Mutations in a nanobody directed against a DUF2249 domain-containing protein

Target, a DUF2249 domain-containing protein from the Terrabacteria group: MSENTQTANSSQTASAPVETLDVRTIVPMNRHTLIFQTFDALSNGAAFELVNDHDPKPLYYQFAAEMPGAFTWDYIERGPAVWRVRIGKPTKATLETESGKVG

Starting nanobody (VHH): QVQLQESGGGLVQPGGSLRLSCAASGSLSILNMMGWYRQTPGNQRELVATIISVGLKLYADSLKGRFTISRENAENTVYLQMNSLKPEDTAIYYCKYKMIISRYYSIDYWGQGTQVTVSS

A model of the two together, with the target as the first chain:
């Protein structure tokens, strides 16, 4: 069953259907690399749904530390076997709060 | 080194269709993105569509539904199907191959670009 994303996604951060990035079939050492590269490739206001075999909490902390105010994070499914998180970029108006990056 | 061979551009009337193709060769990586960007004079290249090596597709919002990206992994070739073309789609379309090296490092390879002109 594929839900029509127009009703769900039009009320969410992104205005378009959200693609799924399933990393369960990817060797663990490449998972974070692919996730960050996918995020970097997003347009402002766009998102993807991460599918993982465990709670990606360490990934959240890394996003929060490195890109405060520059990402969105919404749990869709909270395990125990399958974890789904919608990860996105805020719209351009939110980027004004990103003025100082601690390097 | 990655080499990109683009084809499929040209002149088309409004409402028409074109199919661009881009074949990558050379020292290819398992983790990569291939996609299309477009550029008009005086402007930066803008994303049209990209496909990540695991199959996830990203589109510019305004082009979704009219443009479709697809990928033949065995040939490392991506296609951009452009339907319902409008004069504002006129641009140079560049294929890009992003070789993903690490979390924050990648190498971008660009094609020479192919002109798409939509006019009556």
């Amino acid at each position: 069953m594929s839900e029509n994303t127009q009703t769900a996604n039009s009320s969410q951060t992104a205005s378009a259907p959200v693609e799924t990035l399933d990393v369960r079939t990817i060797v663990p050492m490449n998972r974070h690399t692919l996730i960050f590269q996918t995020f970097d490739a997003l347009s402002n206001g766009a998102a993807f749904e991460l599918v993982n075999d465990h709670d990606p909490k360490p990934l959240y902390y890394q996003f929060a530390a490195e890109m405060p105010g520059a990402f969105t994070w919404d749990y869709i499914e909270r395990g125990p076997a399958v974890w789904r998180v919608r990860i996105g970029k805020p719209t351009k108006a939110t980027l004004e709060t990103e003025s100082g990056k601690v390097g | 080194q990655v080499q990109l061979q683009e084809s499929g551009g040209g002149l088309v009337q409004p409402g028409g269709s074109l199919r661009l193709s881009c074949a990558a060769s050379g020292s290819l990586s398992i983790l990569n993105m291939m996609g299309w960007y477009r550029q008009t004079p005086g402007n930066q290249r803008e994303l049209v569509a990209t496909i990540i090596s695991v199959g996830l597709k990203l589109y510019a919002d305004s082009l979704k539904g009219r443009f479709t990206i697809s990928r033949e992994n065995a040939e490392n070739t991506v296609y951009l199907q452009m339907n319902s073309l409008k004069p504002e789609d006129t641009a140079i379309y560049y294929c890009k191959y992003k070789m993903i090296i690490s979390r924050y490092y990648s190498i971008d390879y660009w094609g020479q670009g192919t002109q798409v002109t939509v006019s009556s």

Each chain is numbered sequentially, without an antibody numbering scheme, and all mutations are in the nanobody. The site spans helical target residues (N30, T33, L34, F36, Q37, T38, A41, Q62, E66), strand residues (T20, L21, F48) and loop residues (E19, I26, L42). All structures and effects on binding are computed, and none is measured. Each mutant is made from and compared with the baseline, the best design up to that point.

(1) M33N/L56S scores far below the baseline. In the starting design, M33 of CDR1 rests on target Q37 and A41, while L56 of CDR2 lies against target E19, T20, L21, T38 and F48. The mutant has no reliable pose. Both replacements are smaller and polar, so lost hydrophobic packing is a likely cause.

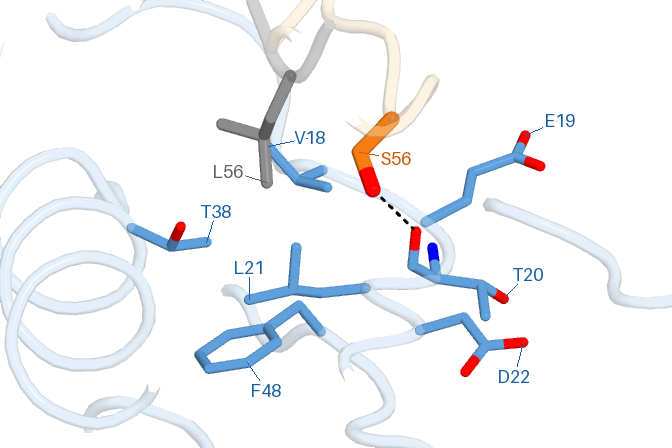
L56S near target E19, T20, L21, T38 and F48, with the old side chain gray, the new one orange and target residues blue. The close-ups each come from a single predicted structure, whose polar contacts are dashed; the text counts only contacts that most of the models share.

(2) L31G/L56N/S102L/Y105G is strongly disfavored by the calculation. The mutations remove the side chain that meets target N30 (L31), make position 56 polar, enlarge a residue whose backbone hydrogen-bonds to target Q37 (S102), and delete a ring that grazes Q37 (Y105). No dependable pose emerges, and their effects cannot be separated.

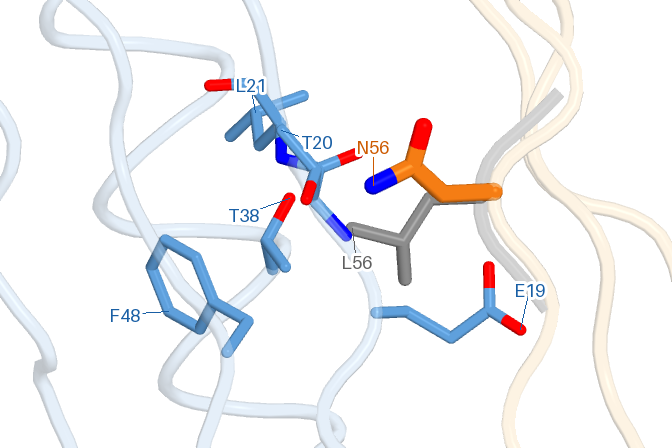
L56N laid onto the baseline pose, beside target E19, T20, L21, T38 and F48.

(3) With I100T/Y105K, the design falls far below the baseline. In CDR3, I100 packs against target Q37, which Y105 only brushes. The mutant cannot be placed with confidence. Threonine offers less nonpolar surface than isoleucine and lysine adds a charge, either of which might unsettle the loop.

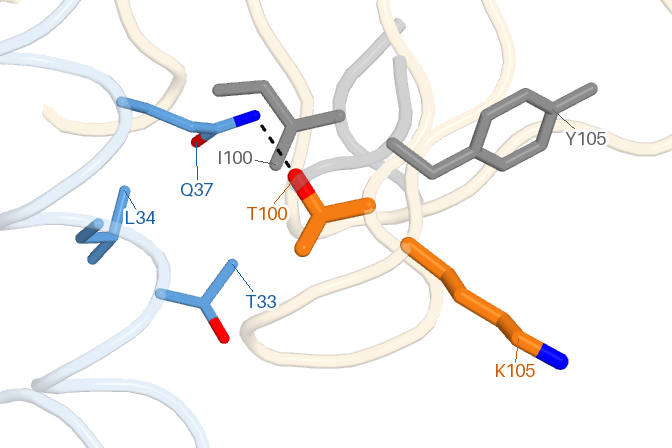
I100T/Y105K with target T33, L34 and Q37.

(4) The calculation strongly disfavors M33I/I52T/K57R/S102N. I52 of CDR2 originally covers target L34 and T38, next to the patch held by M33, and K57 hardly reaches target E19. The mutant's pose is uncertain. A polar threonine facing L34 or a branched residue at 33 could disturb the packing, but no mutation is isolated.

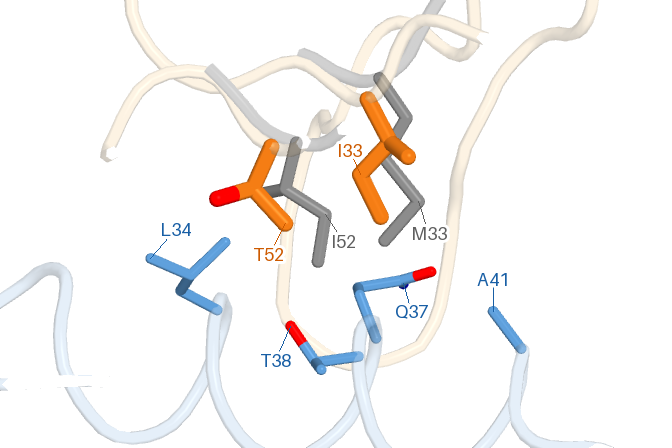
M33I/I52T with target L34, Q37, T38 and A41.

(5) I52H/R103N scores below the baseline. H52 still contacts target L34 and T38 and adds a hydrogen bond to T38. In CDR3, N103 keeps the packing on target T33 and F36 and hydrogen-bonds to T33 and Q37, but loses the arginine's bond to target Q62. Nanobody K98 also gains a hydrogen bond to Q37 and a salt bridge with target D40. The new polar contacts apparently do not repay the shorter reach at 103 or the less hydrophobic residue at 52.

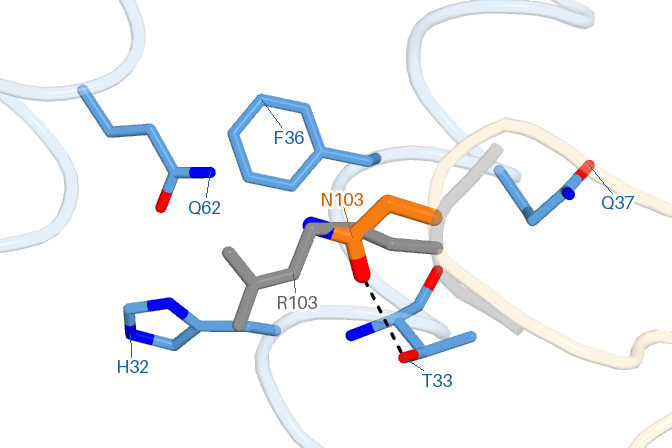
R103N with target H32, T33, F36, Q37 and Q62.

(6) L31T/L58F is disfavored. T31 loses target N30 and only skims T33 and Q37. In CDR2, F58 retains the leucine's contacts with target A41 and L42 and extends to E19 and T38. The pose shifts, however, parting V54 from target I26 and L56 from target T38, and breaking the S102 bond to target Q37. The larger ring may displace the nanobody, or the smaller residue at 31 may anchor it less well.

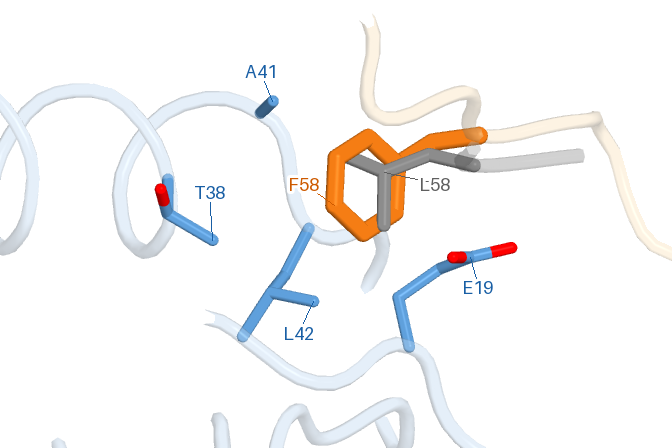
L58F with target E19, T38, A41 and L42.

(7) K57R/L58I/M99L/I100L scores above the baseline and replaces it. Where lysine scarcely touched target E19, R57 packs against it and forms both a salt bridge and a backbone hydrogen bond. I58 stays on target A41 and L42, L100 stays on target Q37, and position 99 still has no steady contact, while R103 leaves target T33. Pairing of the guanidinium with the glutamate is the most plausible gain, although K57R was not enough alongside the other changes in mutant 4.

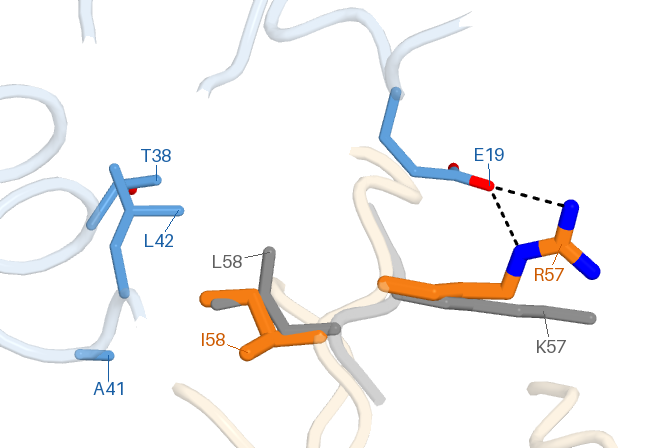
L58I/K57R with target E19, T38, A41 and L42.

(8) L31K/Y104G is heavily disfavored relative to the new baseline. There, Y104 of CDR3 lies on target F36 and hydrogen-bonds to target E66, neither of which a glycine can reproduce with a side chain. Lysine also puts a charge where L31 meets target N30. No credible pose is found, and either change could be responsible.

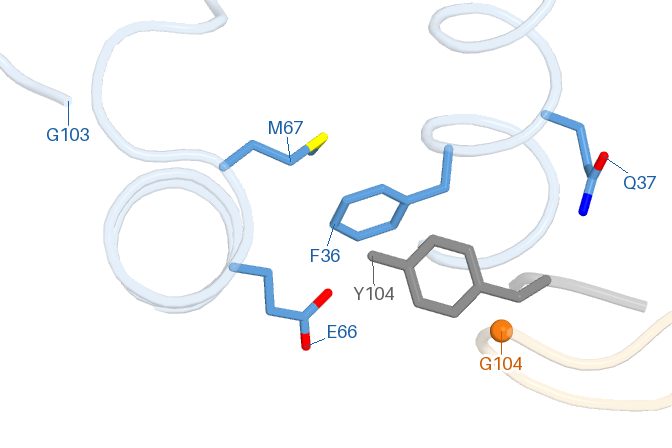
Y104G with target F36, Q37, E66 and M67.

(9) The calculation favors I52V/Y104H, which becomes the baseline. H104 preserves both the packing on target F36 and the hydrogen bond to target E66, as suits a polar aromatic ring. V52 keeps target L34 but gives up T38. New packing appears between M33 and target T38, V54 and target L21, and R103 and target Q62, suggesting that the smaller side chains let their neighbors settle closer.

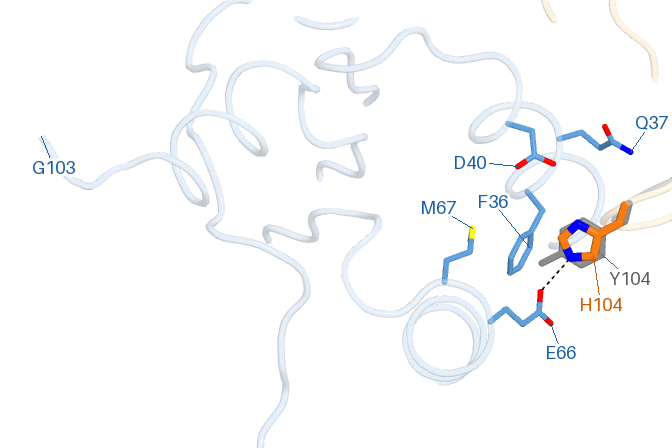
Y104H with target F36, Q37, D40 and E66.

(10) L56M/L100M scores above the baseline and is carried forward. Each methionine keeps the partners of the leucine it replaces: target E19, T20, L21, T38 and F48 at 56, and target L34 and Q37 at 100. V52 now reaches target L21, while M33 loses target Q37 and T38. Flexible, unbranched side chains may fit these surfaces more closely, but the contacts alone do not explain the gain.

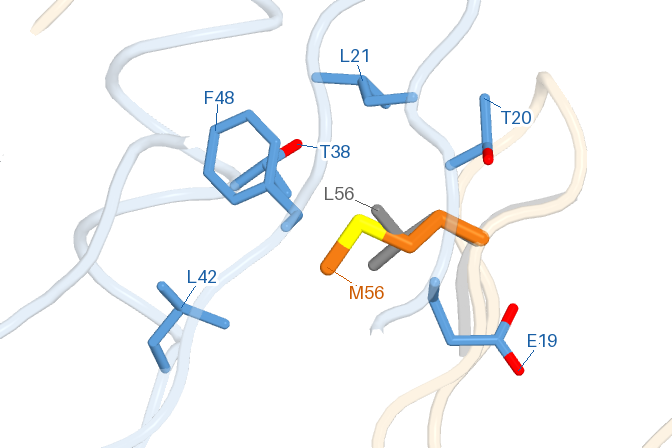
L56M with target E19, T20, L21, T38, L42 and F48.

(11) S102T/Y105T scores about level with the baseline, which is retained. Both positions hydrogen-bond to target Q37 through the backbone, before and after mutation. This probably explains why a small change at 102 and removal of the ring at 105 are tolerated.

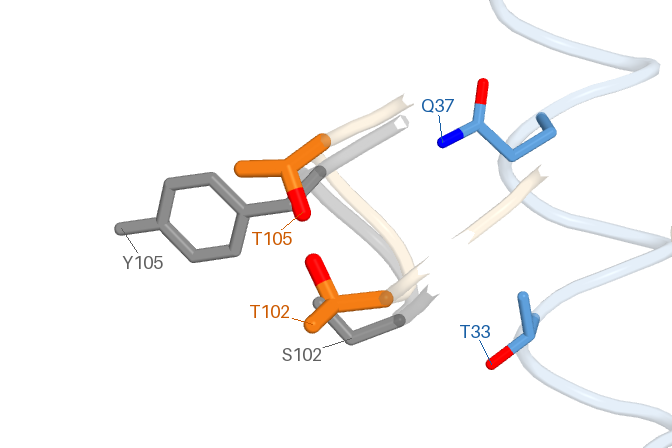
S102T/Y105T with target T33 and Q37.

(12) For L31S/M100H/R103V/S106Y, the result is far below the baseline. L31 by now covers target N30, T33 and L34, and M100 shares L34. R103 lies along target H32, F36 and Q62 and forms a salt bridge with E66, whereas S106 only grazes target Q37. The mutant lacks a trustworthy pose, plausibly because two nonpolar anchors turn polar and valine cannot pair with the glutamate.

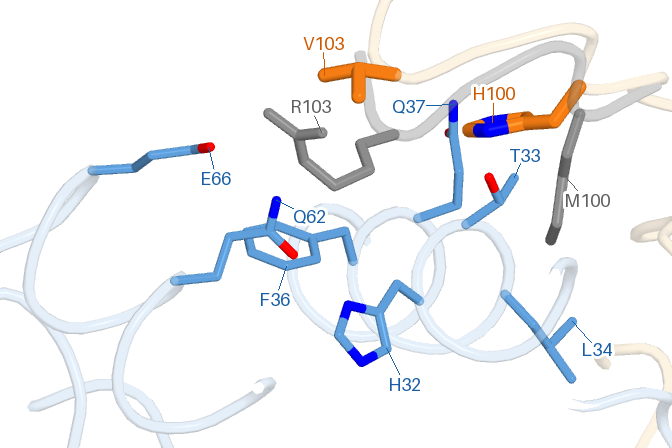
R103V/M100H laid onto the baseline pose, with target H32, L34, F36, Q37, Q62 and E66.

(13) V52Y/S53L/M56N/R57N is strongly disfavored. The pose shifts and CDR2 largely disengages. Y52 keeps target T38 but loses L21 and L34, and L53, N56 and N57 make no stable contact. V54 also leaves target L21 and L34, and M33 leaves target A41. Tyrosine may be too bulky, and the asparagines seem unable to replace the packing at 56 or the salt bridge at 57.

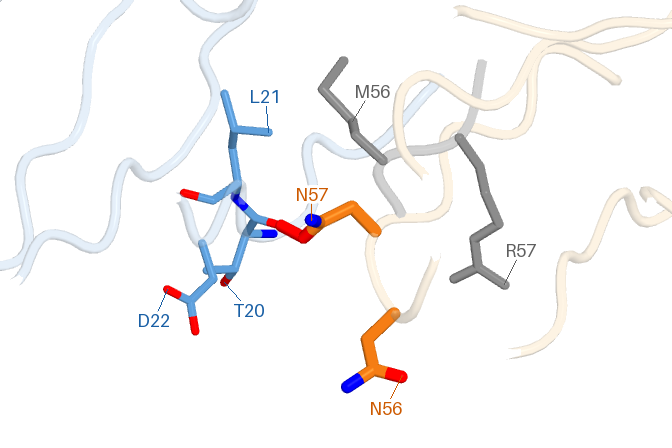
M56N/R57N near target T20, L21 and D22, with the baseline nanobody laid onto the new pose.

(14) G55S/R57I scores far below the baseline. I57 loses the salt bridge and backbone bond to target E19, and S55 loses the glycine's faint contact with that residue. V52 and V54 both come off target L21, and V52 off L34, although M33 regains target Q37. Loss of the charge pair probably loosens CDR2, and serine may also restrict a backbone turn that glycine allows.

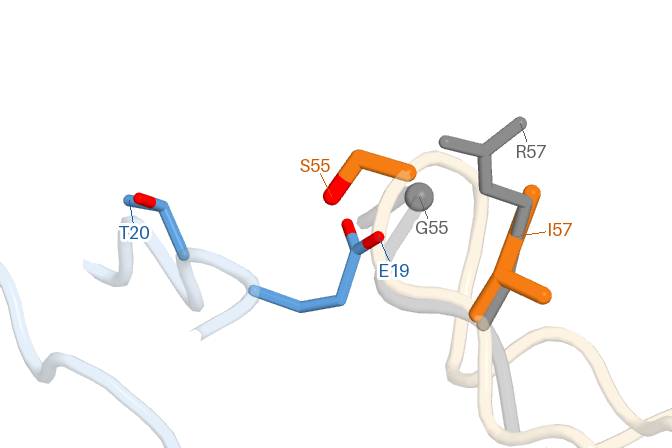
R57I/G55S with target E19 and T20.

(15) The calculation disfavors R57K/M100I, which restores two starting residues. K57 keeps the backbone bond to target E19 but not the salt bridge or packing, suggesting that positive charge alone is insufficient. I100 holds target Q37 but loses L34. M33 recovers target Q37 and T38, while V52 loses target L21 and R103 loses target Q62.

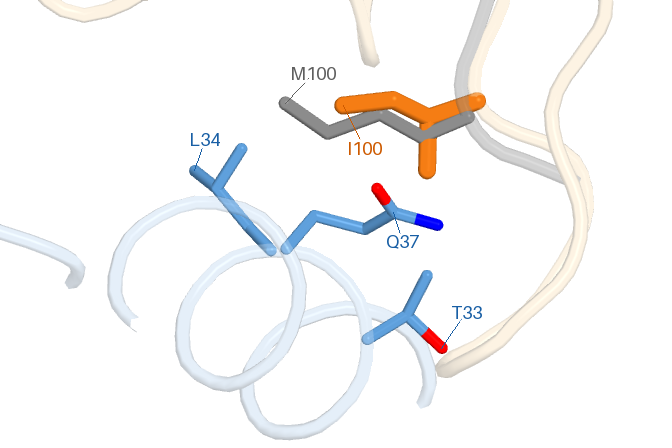
M100I with target T33, L34 and Q37.

(16) R57L/S102I/R103Y/Y105F falls far below the baseline. L57 makes only marginal contact with target E19, and V52 and V54 again leave target L21. I102 loses its backbone bond to target Q37, whereas F105 keeps its own. Y103 packs on target H32, F36 and Q62 and gains backbone bonds to T33 and Q37, but has no salt bridge with E66. New contacts between H104 and target D40 apparently cannot offset losing both charge pairs.

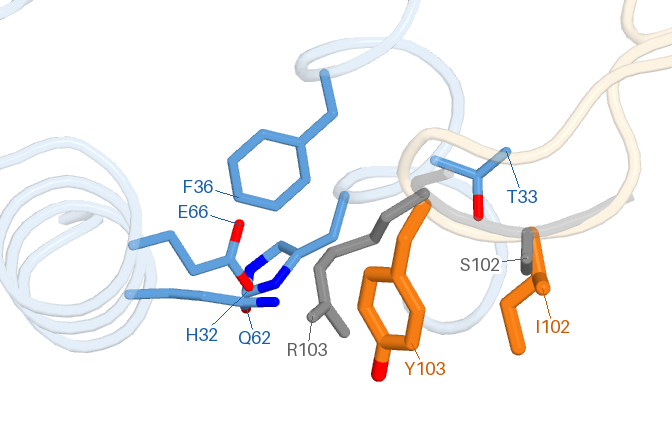
R103Y/S102I with target H32, T33, F36, Q62 and E66.

The best design overall is mutant 10, which carries I52V/L56M/K57R/L58I/M99L/I100M/Y104H. It scores far above the starting nanobody, and its interface is predicted with confidence.

Final sequence: QVQLQESGGGLVQPGGSLRLSCAASGSLSILNMMGWYRQTPGNQRELVATIVSVGMRIYADSLKGRFTISRENAENTVYLQMNSLKPEDTAIYYCKYKLMISRHYSIDYWGQGTQVTVSS

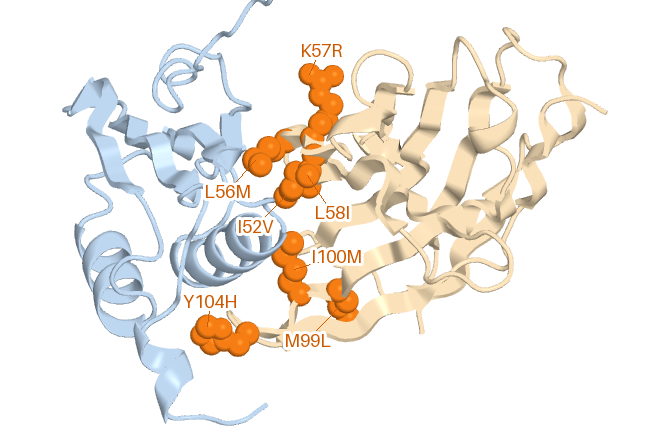
The final complex, with the target pale blue, the nanobody pale orange and side chains that differ from the start shown as orange spheres.

The predictions favor nonpolar packing flanked by two charge pairs, although no mutation is tested alone. In CDR2, they favor a compact aliphatic residue at 52 and valine at 54 over target L21 and L34, methionine at 56 against target L21, T38 and F48, and an aliphatic residue at 58 on target A41. L31, M33 and M100 cover the helical face from target N30 to A41. Arginine is preferred at 57 for target E19 and at 103 for target E66, with a hydrogen-bonding ring at 104 beside target F36 and E66. Positions 102 and 105 engage target Q37 through the backbone and both accept threonine. On this evidence, designs should avoid polar residues at 31, 33, 52, 56 and 100, large rings at 52 and 58, bulk at 102, glycine at 104, and loss of either arginine.